The target was the copper chaperone CopZ from Chryseolinea, possibly a single domain of the full protein. The binder was a 125-residue nanobody, numbered here sequentially along its chain rather than by an antibody scheme.

Target sequence: MRNTAYGISNNLENHPMKGTYMNEISPDIHVFKTNIGFAHDVKKISPILGEESRIKKWSVDVEDVDNVLRVEAHRIEPTEIISLITQCGYSCEELTD

Starting nanobody: QVQLVESGGGVVQPGRSLRLSCAASGSTSGILEMGWYRQAPGKQRELVASINARDGSTNYADSVKGRFTISRDNSKNTMYLQMNSLKPEDTAVYYCYALARLRDAGGRPFITIYWGQGTQVTVSS

Backbone model:
């Protein structure tokens, strides 16, 4: 399941007490400046991001001048996400505060 | 949110046909395109067929042109993949997808993709 935005996510891996409560684990949020500017670009990155199980949800604000890619993920470094995007032929750099 | 539910997979002999269905629900007015990807063991997901939600134009992978036909029923938000003349190399998990333009809580537009759960198609002699 790719690009999932559920409030209850991969909780089965996280805690030996799962049978007591179903706790949502908040993903890390990573944001990137890209040149992903059109719907066909979003489609092109979709399968590689969809195959990455650590990525739970992502989207692209294609109308933002920076074409911001927002990724919700667990235990993946921004440099790994950048590598996936650049392998698809797009520019990608982490947006820092 | 868009939810997608696939059906129609199975095991068939080479040369036979199957028809896959994908029913979309939720924020379906934002759907730009629907279609199918497939993934064989150890391979990347590859596009099989797509249909544009506005003008109905279609696109097919070279490996399936002439054998597969994508269509949709506008009244039911359901699309179909008719798979004829199936070959062993068509064996894969087939995922329907919807490329959607939606708005967040602040009204800002974004584009993302939704996937179905996958349905297994096995073509074996």
């Amino acid at each position: 399941m790719r690009n999932t935005a559920y409030g209850i996510s991969n909780n089965l891996e996280n805690h030996p007490m799962k049978g007591t409560y179903m706790n949502e684990i908040s993903p890390d949020i990573h944001v990137f400046k890209t040149n992903i500017g059109f719907a066909h670009d979003v489609k092109k990155i979709s399968p590689i991001l969809g195959e990455e199980s650590r990525i739970k949800k992502w989207s692209v604000d294609v109308e933002d001048v920076d074409n911001v890619l927002r990724v919700e993920a667990h235990r993946i470094e921004p440099t790994e996400i950048i590598s996936l995007i650049t392998q698809c032929g797009y520019s990608c750099e982490e947006l820092t505060d | 949110q868009v939810q997608l539910v696939e059906s129609g997979g199975g095991v068939v002999q080479p040369g036979r046909s199957l028809r896959l269905s994908c029913a979309a629900s939720g924020s379906t007015s934002g759907i730009l395109e629907m279609g199918w990807y497939r993934q064989a063991p150890g391979k990347q997901r590859e596009l099989v067929a797509s249909i544009n939600a506005r003008d109905g134009s279609t696109n097919y992978a070279d490996s399936v042109k002439g054998r597969f036909t994508i269509s949709r029923d506008n009244s039911k938000n359901t699309m179909y993949l008719q798979m004829n003349s199936l070959k062993p190399e068509d064996t894969a998990v087939y995922y329907c997808y919807a490329l959607a333009r939606l708005r967040d809580a602040g009204g800002r537009p974004f584009i993302t993709i939704y996937w179905g759960q996958g349905t297994q198609v096995t073509v074996s002699s």

The site on CopZ combined a helical stretch, from Ala39 to Glu51, with a strand running from Lys57 to Asp61 and the loop just beyond. The nanobody's CDR3 lay along that strand and reached across to the helical face, which framework residues also touched. Each variant was built from the best design so far, the incumbent, and compared with it. All structures and binding effects here are model predictions, and experiments might show something different.

## Variant 1: L99F+P109N

Binding under L99F+P109N was predicted to be impaired. In the binder's CDR3, Phe99 covered the target's Ala39, Val42 and Lys43, as leucine had, and Asn109 added a hydrogen bond to the target's Glu63. Although other contacts formed, the binder's Tyr97 lost its hydrogen bond to Lys43. That loss may have mattered, but the contacts did not clearly explain the decline.

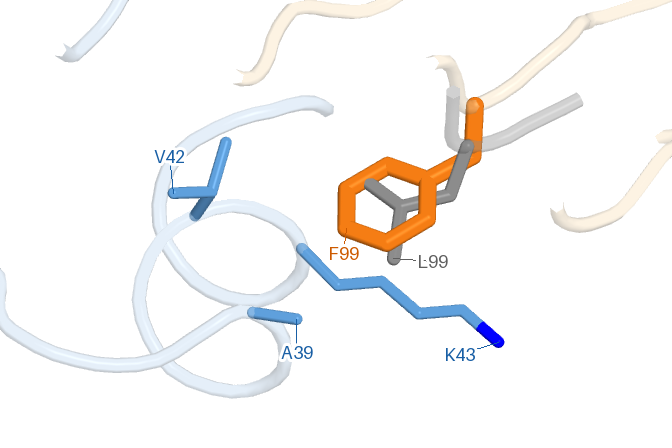
L99F is shown beside the target's Ala39, Val42 and Lys43, with the old side chain gray, the new one orange and target residues blue. In every panel, a dashed line is a polar contact in that particular model; some don't hold up in repeat predictions, and the text doesn't count them.

## Variant 2: P109K+I111Y

With P109K+I111Y in place, the target was predicted to be engaged far worse than by the incumbent, and no reliable pose emerged. The binder's Ile111 had nestled among the target's Ala39, Val42 and Val62 while pairing backbone to backbone with Val60. Tyrosine may have been too bulky there, although the lysine replacing Pro109, near the target's Glu63, could also have contributed.

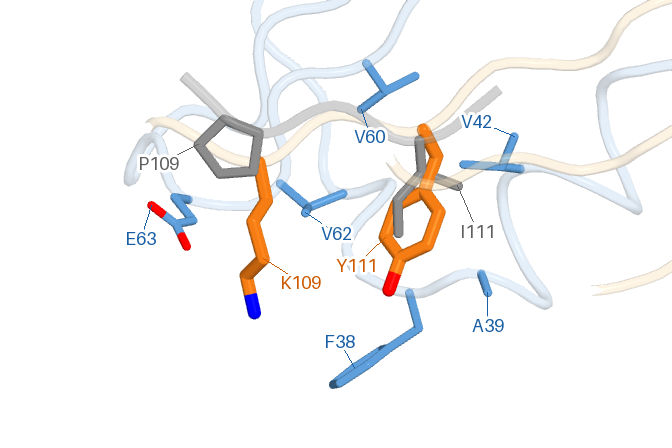
P109K+I111Y is shown with the target's Ala39, Val42, Val60, Val62 and Glu63.

## Variant 3: R101Y+I111K

After R101Y+I111K, the computed affinity was far lower, and the binder could not be placed with confidence. Two costs were plausible. Tyrosine could not reproduce the salt bridge from the binder's Arg101, in CDR3, to the target's Glu63, and lysine brought a charge to the nonpolar patch that Ile111 had occupied.

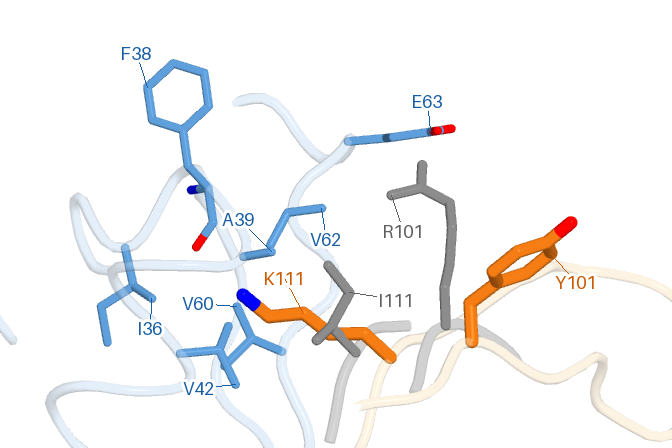
R101Y+I111K is laid onto the earlier pose, near the target's Ala39, Val42, Val62 and Glu63.

## Variant 4: R101Y+I113Y

Modeling suggested that, upon R101Y+I113Y, the binder lost much of its affinity, leaving its position uncertain. The binder's Ile113 had rested against the target's Ser46 and Trp58, between helix and strand, where a large ring might not fit. Since Arg101 was again removed, neither change could be blamed alone.

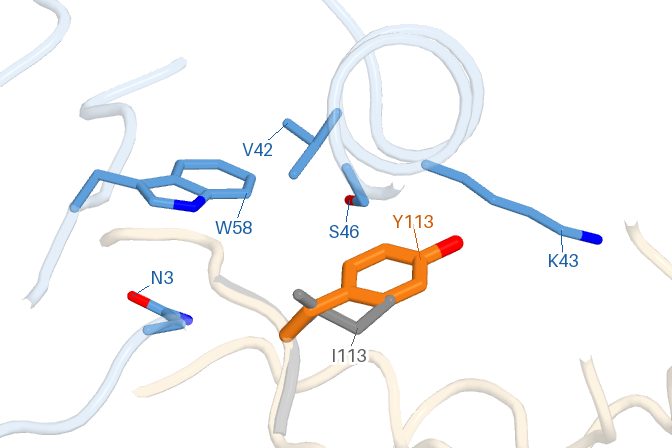
I113Y is laid onto the earlier pose, beside the target's Ser46 and Trp58.

## Variant 5: L99V+F110L

All told, the L99V+F110L variant was expected to bind far more weakly, and it had no dependable pose. Both changes shrank nonpolar CDR3 side chains: the binder's Leu99 had touched the target's Ala39, Val42 and Lys43, and its Phe110 had lain over Ser59. Valine may have been too short to reach the helix, but its effect was not isolated.

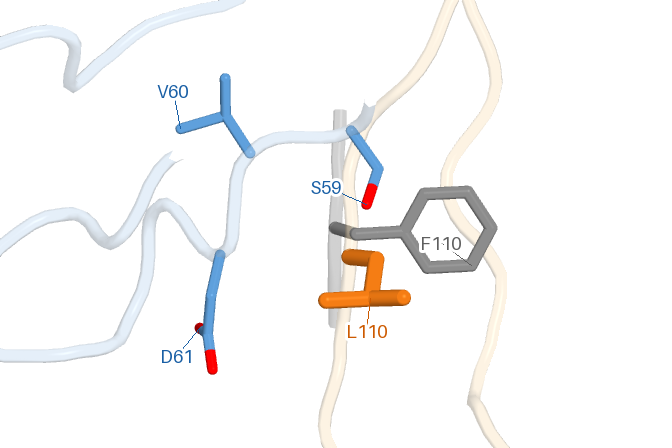
F110L is shown against the target's Ser59, Val60 and Asp61.

## Variant 6: F110W+Y114N

Predicted binding under F110W+Y114N was severely impaired, with no trustworthy complex to inspect. Tryptophan enlarged the binder's ring over the target's Ser59. The binder's Tyr114 had made no steady contact with CopZ, so any harm from replacing it was probably indirect, perhaps through the shape of CDR3.

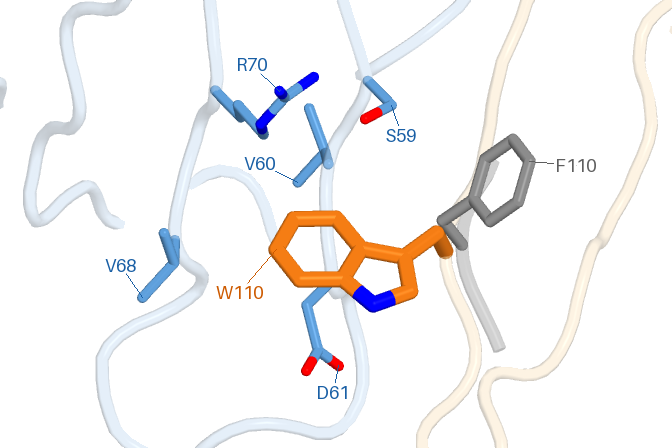
F110W is shown near the target's Ser59, Val60, Asp61 and Arg70.

## Variant 7: E33Y+T112R

With E33Y+T112R in place, the modeled binder engaged CopZ far worse than the incumbent did, and its placement was unresolved. Its Glu33, in CDR1, had formed a salt bridge with the target's Lys43, which tyrosine could not supply. Its Thr112 had touched the target's Ser59 and hydrogen-bonded to the backbone of Trp58, a close fit that a long arginine might disrupt.

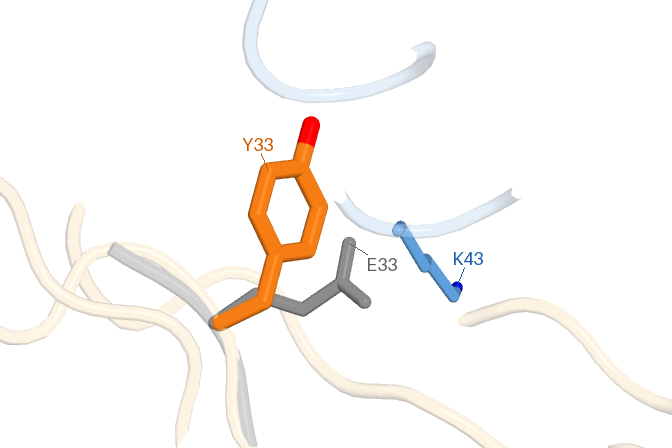
E33Y is laid onto the earlier pose, next to the target's Lys43.

## Variant 8: L99V+Y114G

After L99V+Y114G, the expected affinity was far lower, and no convincing pose was found. Valine again shortened the binder's reach toward the target's Ala39, Val42 and Lys43, while glycine may have loosened the end of CDR3. Both changed positions had featured in earlier losses, so either could have been responsible.

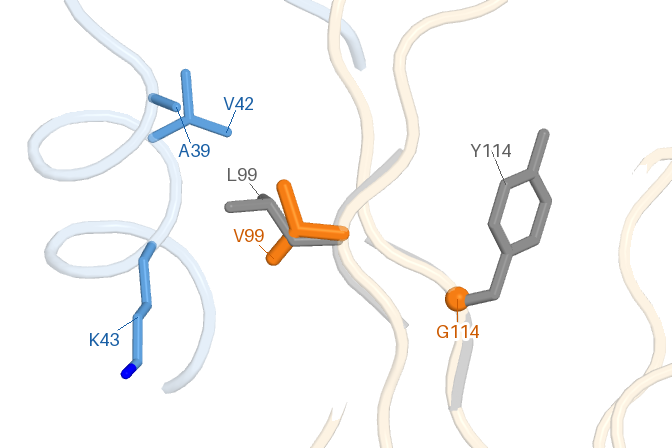
L99V+Y114G is laid onto the earlier pose, with the target's Ala39, Val42 and Lys43.

## Variant 9: P109N+I111L

Modeling suggested that, upon P109N+I111L, the binder gained affinity, and this variant became the incumbent. Its Leu111 kept isoleucine's contacts with the target's Ala39, Val42 and Val62 and the backbone pairing with Val60, while Asn109 hydrogen-bonded to Glu63. The binder's Phe110 gained contact with Val60 and Asp61, though its Leu99 drew away from the helix. Because P109N had also appeared in a losing variant, leucine's fit was an appealing explanation, but an unproven one.

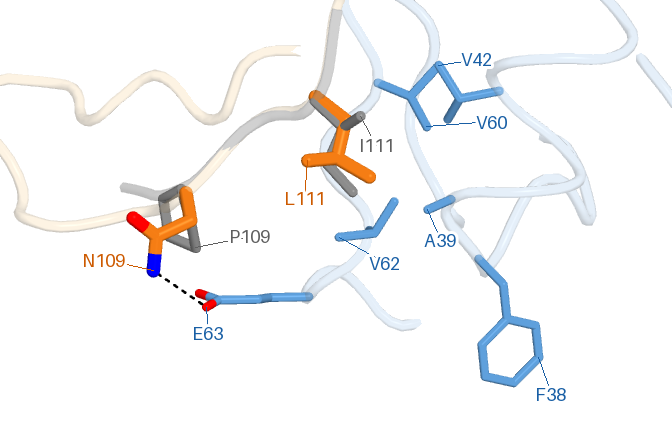
P109N+I111L is shown with the target's Ala39, Val42, Val60, Val62 and Glu63.

## Variant 10: L99F+F110T

All told, the L99F+F110T variant was predicted to bind more strongly, and both changes were carried forward. Where the binder's Leu99 had only grazed the helix, Phe99 sat against the target's Ala39, Val42 and Lys43. Thr110 kept the contacts with the target's Val60 and Asp61, and the framework's Arg45 and Trp115 reached its Gly50. L99F had been part of a loss in variant 1, so the ring may have helped only once there was a gap to fill.

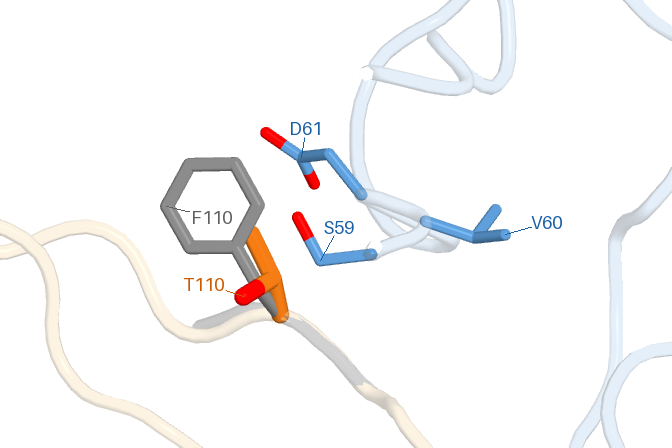
F110T is shown against the target's Ser59, Val60 and Asp61.

## Variant 11: L111W+T112I

Binding under L111W+T112I was computed to be greatly impaired, and no pose could be trusted. Tryptophan probably overfilled the space that the binder's Leu111 had occupied among the target's Ala39, Val42 and Val62. Isoleucine, meanwhile, lacked the hydroxyl with which the binder's Thr112 could bond to the backbone of the target's Trp58.

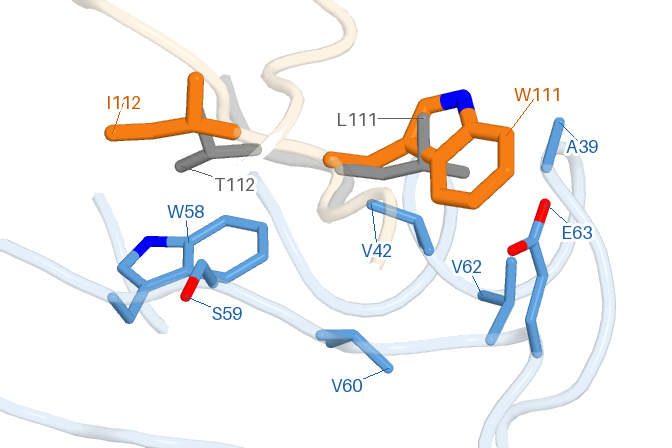
L111W+T112I is laid onto the earlier pose, among the target's Ala39, Val42, Trp58, Ser59 and Val62.

## Variant 12: R108S+N109S

With R108S+N109S in place, the target was predicted to be engaged worse than by the incumbent. The binder's Arg108, in CDR3, had formed salt bridges with the target's Asp61 and Asp64, whereas serine offered just a hydrogen bond to Asp61. Position 109 was by now only lightly in contact, with either side chain. Losing a positive charge beside this acidic stretch was therefore the likelier cause.

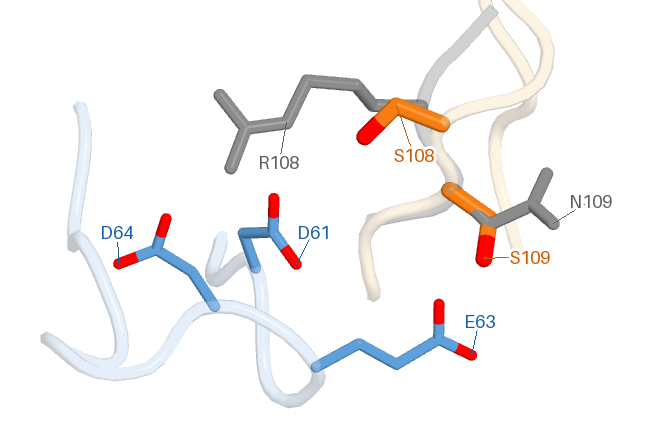
R108S+N109S is shown near the target's Asp61, Glu63 and Asp64.

## Variant 13: R54G+I113T

After R54G+I113T, the predicted affinity was higher, making this the new incumbent. The binder's Thr113 gave up isoleucine's contact with the target's Lys43, but stayed against Ser46 and Trp58 and added a hydrogen bond to Ser46. The binder's Gln1 also reached the target's Lys57. Position 54, in CDR2, had no steady contact before or after, so matching one hydroxyl to another seemed the better explanation, though an indirect effect of glycine remained possible.

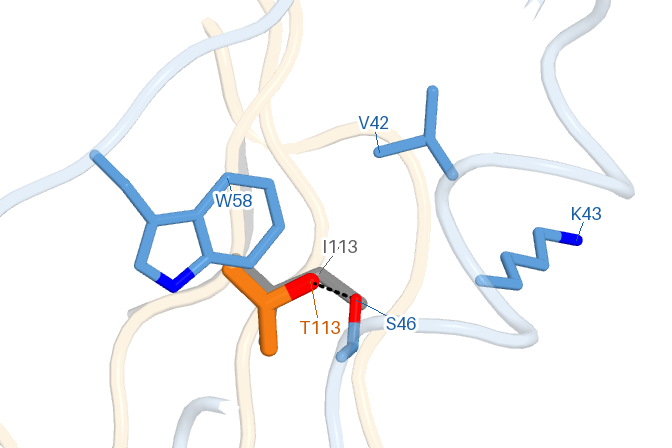
I113T is shown with the target's Val42, Lys43, Ser46 and Trp58.

## Variant 14: E33W+L111N

Modeling suggested that, upon E33W+L111N, the binder lost a great deal of affinity and adopted a different pose. Its Trp33 lay against the target's Lys44 and Cys88, and the former salt bridge to Lys43 was gone. Its Asn111 merely brushed the target's Ile48, having left the nonpolar patch and the pairing with Val60. Removing a charged and a nonpolar anchor together probably undid the original arrangement.

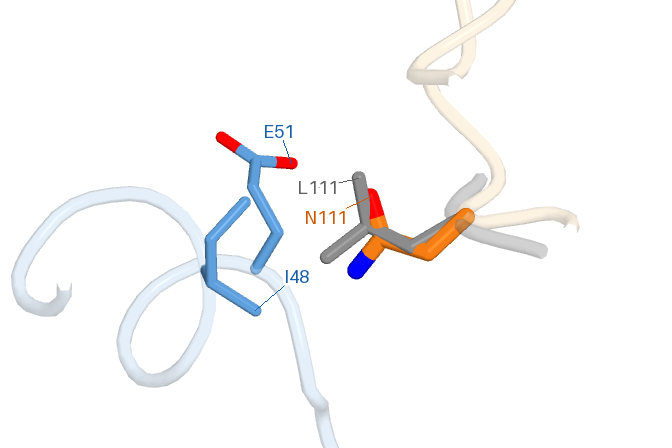
L111N is shown near the target's Ile48 and Glu51, with the old binder laid onto the new pose.

## Variant 15: F99L+T112S

All told, the F99L+T112S variant was expected to bind far more weakly. The binder's Leu99 touched the target's Val42 and Lys43 but fell short of Ala39, while Ser112 kept threonine's contacts with Trp58 and Ser59. Framework contacts with the target's Gly50, Glu51 and Lys57 were also lost. These modest differences hardly explained so large a drop, though threonine's branching may have helped hold CDR3 in a strand-like shape.

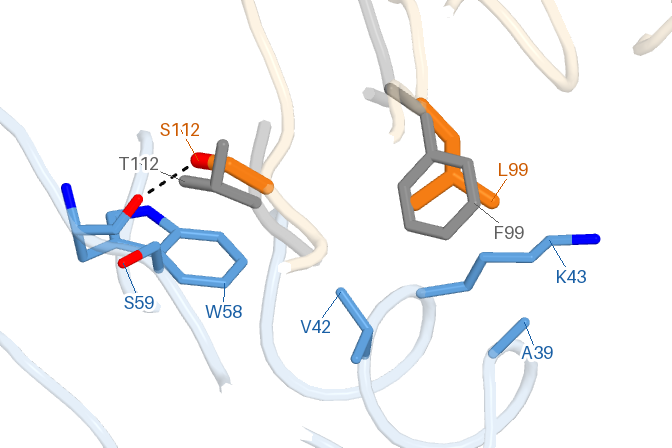
F99L+T112S is shown with the target's Ala39, Val42, Lys43, Trp58 and Ser59.

## Variant 16: L111I+T113D

Modeled binding under L111I+T113D was sharply impaired, and the binder found no reliable placement. Isoleucine at its position 111 had supported a pose in the starting design, which made aspartate the stronger suspect. Replacing Thr113 put a charge against the target's Ser46 and Trp58, where shedding its surrounding water would probably be costly.

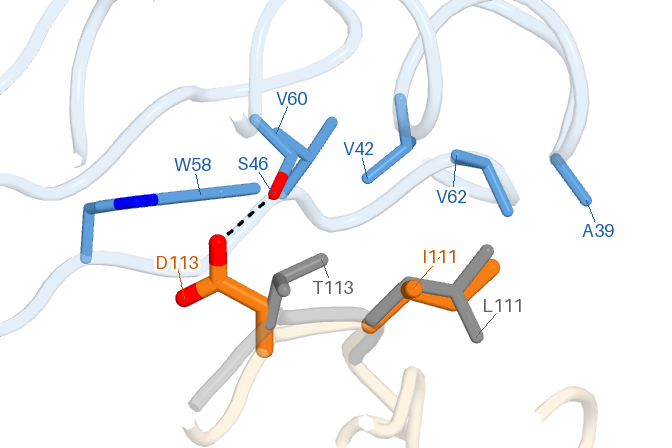
L111I+T113D is shown among the target's Ala39, Val42, Ser46, Trp58 and Val62.

## Variant 17: F99D+N109T

With F99D+N109T in place, the binder was predicted to engage CopZ worse than the incumbent did. Its Asp99 formed a salt bridge with the target's Lys43, and its Tyr97 regained a hydrogen bond there, but the ring's cover over Ala39 and Val42 vanished. Thr109 only skimmed the target from Val60 to Glu63. The new polar contacts apparently did not repay the lost nonpolar ones.

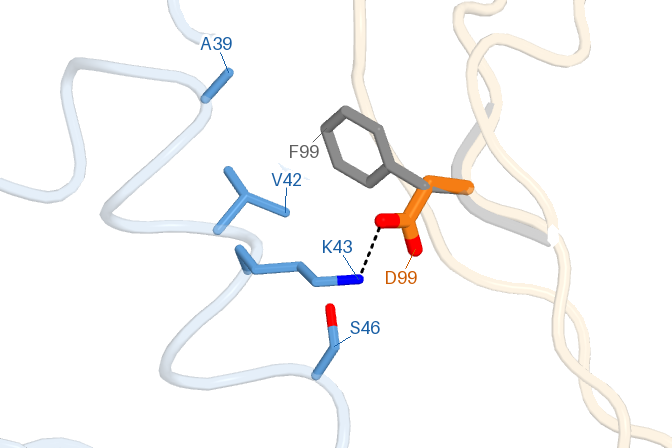
F99D is shown beside the target's Ala39, Val42, Lys43 and Ser46.

## Variant 18: G56S+T110F

After G56S+T110F, the computed affinity was about the same, and the incumbent was kept. The binder's position 56, in CDR2, made no steady contact with either side chain. Its Phe110 added contact with the target's Ser59 to those with Val60 and Asp61, without evident benefit. This suggested that position 110 was fairly tolerant, and that Phe99 had mattered more in variant 10.

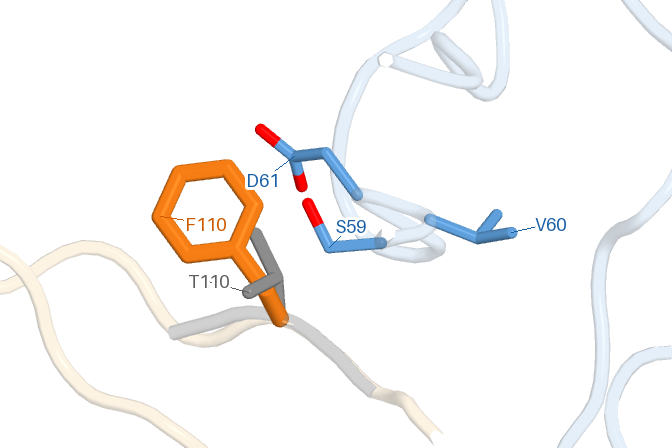
T110F is shown against the target's Ser59, Val60 and Asp61.

## The final design

The best design was variant 13, carrying R54G+L99F+P109N+F110T+I111L+I113T relative to the start. It was predicted to bind far better than the starting nanobody, and its interface was modeled with confidence.

Final sequence: QVQLVESGGGVVQPGRSLRLSCAASGSTSGILEMGWYRQAPGKQRELVASINAGDGSTNYADSVKGRFTISRDNSKNTMYLQMNSLKPEDTAVYYCYAFARLRDAGGRNTLTTYWGQGTQVTVSS

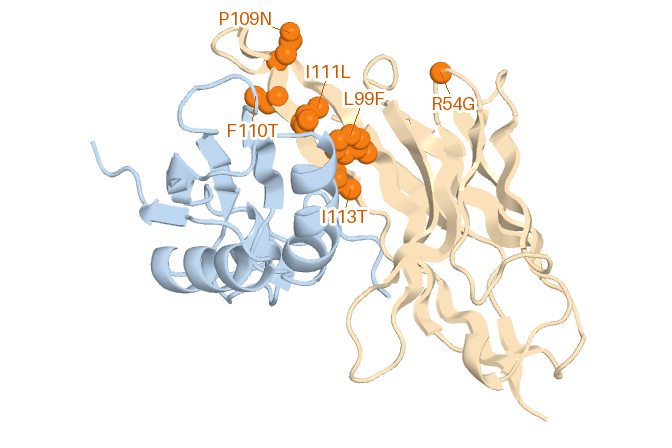
The whole final complex is shown with the target pale blue, the binder pale orange and the side chains that differ from the start as orange spheres.

## What the target wanted

Because changes came in pairs, the preferences at single positions remained inferences. The predictions favored a CDR3 paired with the target's strand at Val60, with a medium-sized aliphatic side chain, leucine in the best design, at binder position 111 among the target's Ala39, Val42 and Val62. With that leucine present, they favored phenylalanine at 99 to cover the helix.

Threonine was favored at binder positions 112 and 113, bonding to the target's Trp58 backbone and to Ser46, respectively. So were complementary charges at the edges: the binder's Glu33 opposite Lys43, and its Arg108 opposite Asp61. The framework's Tyr37, Gln39, Arg45 and Trp115 completed the interface along the target's Ser46 to Glu51, but were never varied. Position 110 accepted either threonine or phenylalanine.

The predictions argued against aromatic, charged or polar side chains at binder position 111, a large ring or an acid at 113, and valine or aspartate at 99. Every variant that replaced Glu33, Arg101, Arg108, Thr112 or Tyr114 also fared worse, so these binder residues were best left alone, even where a direct contact was not evident.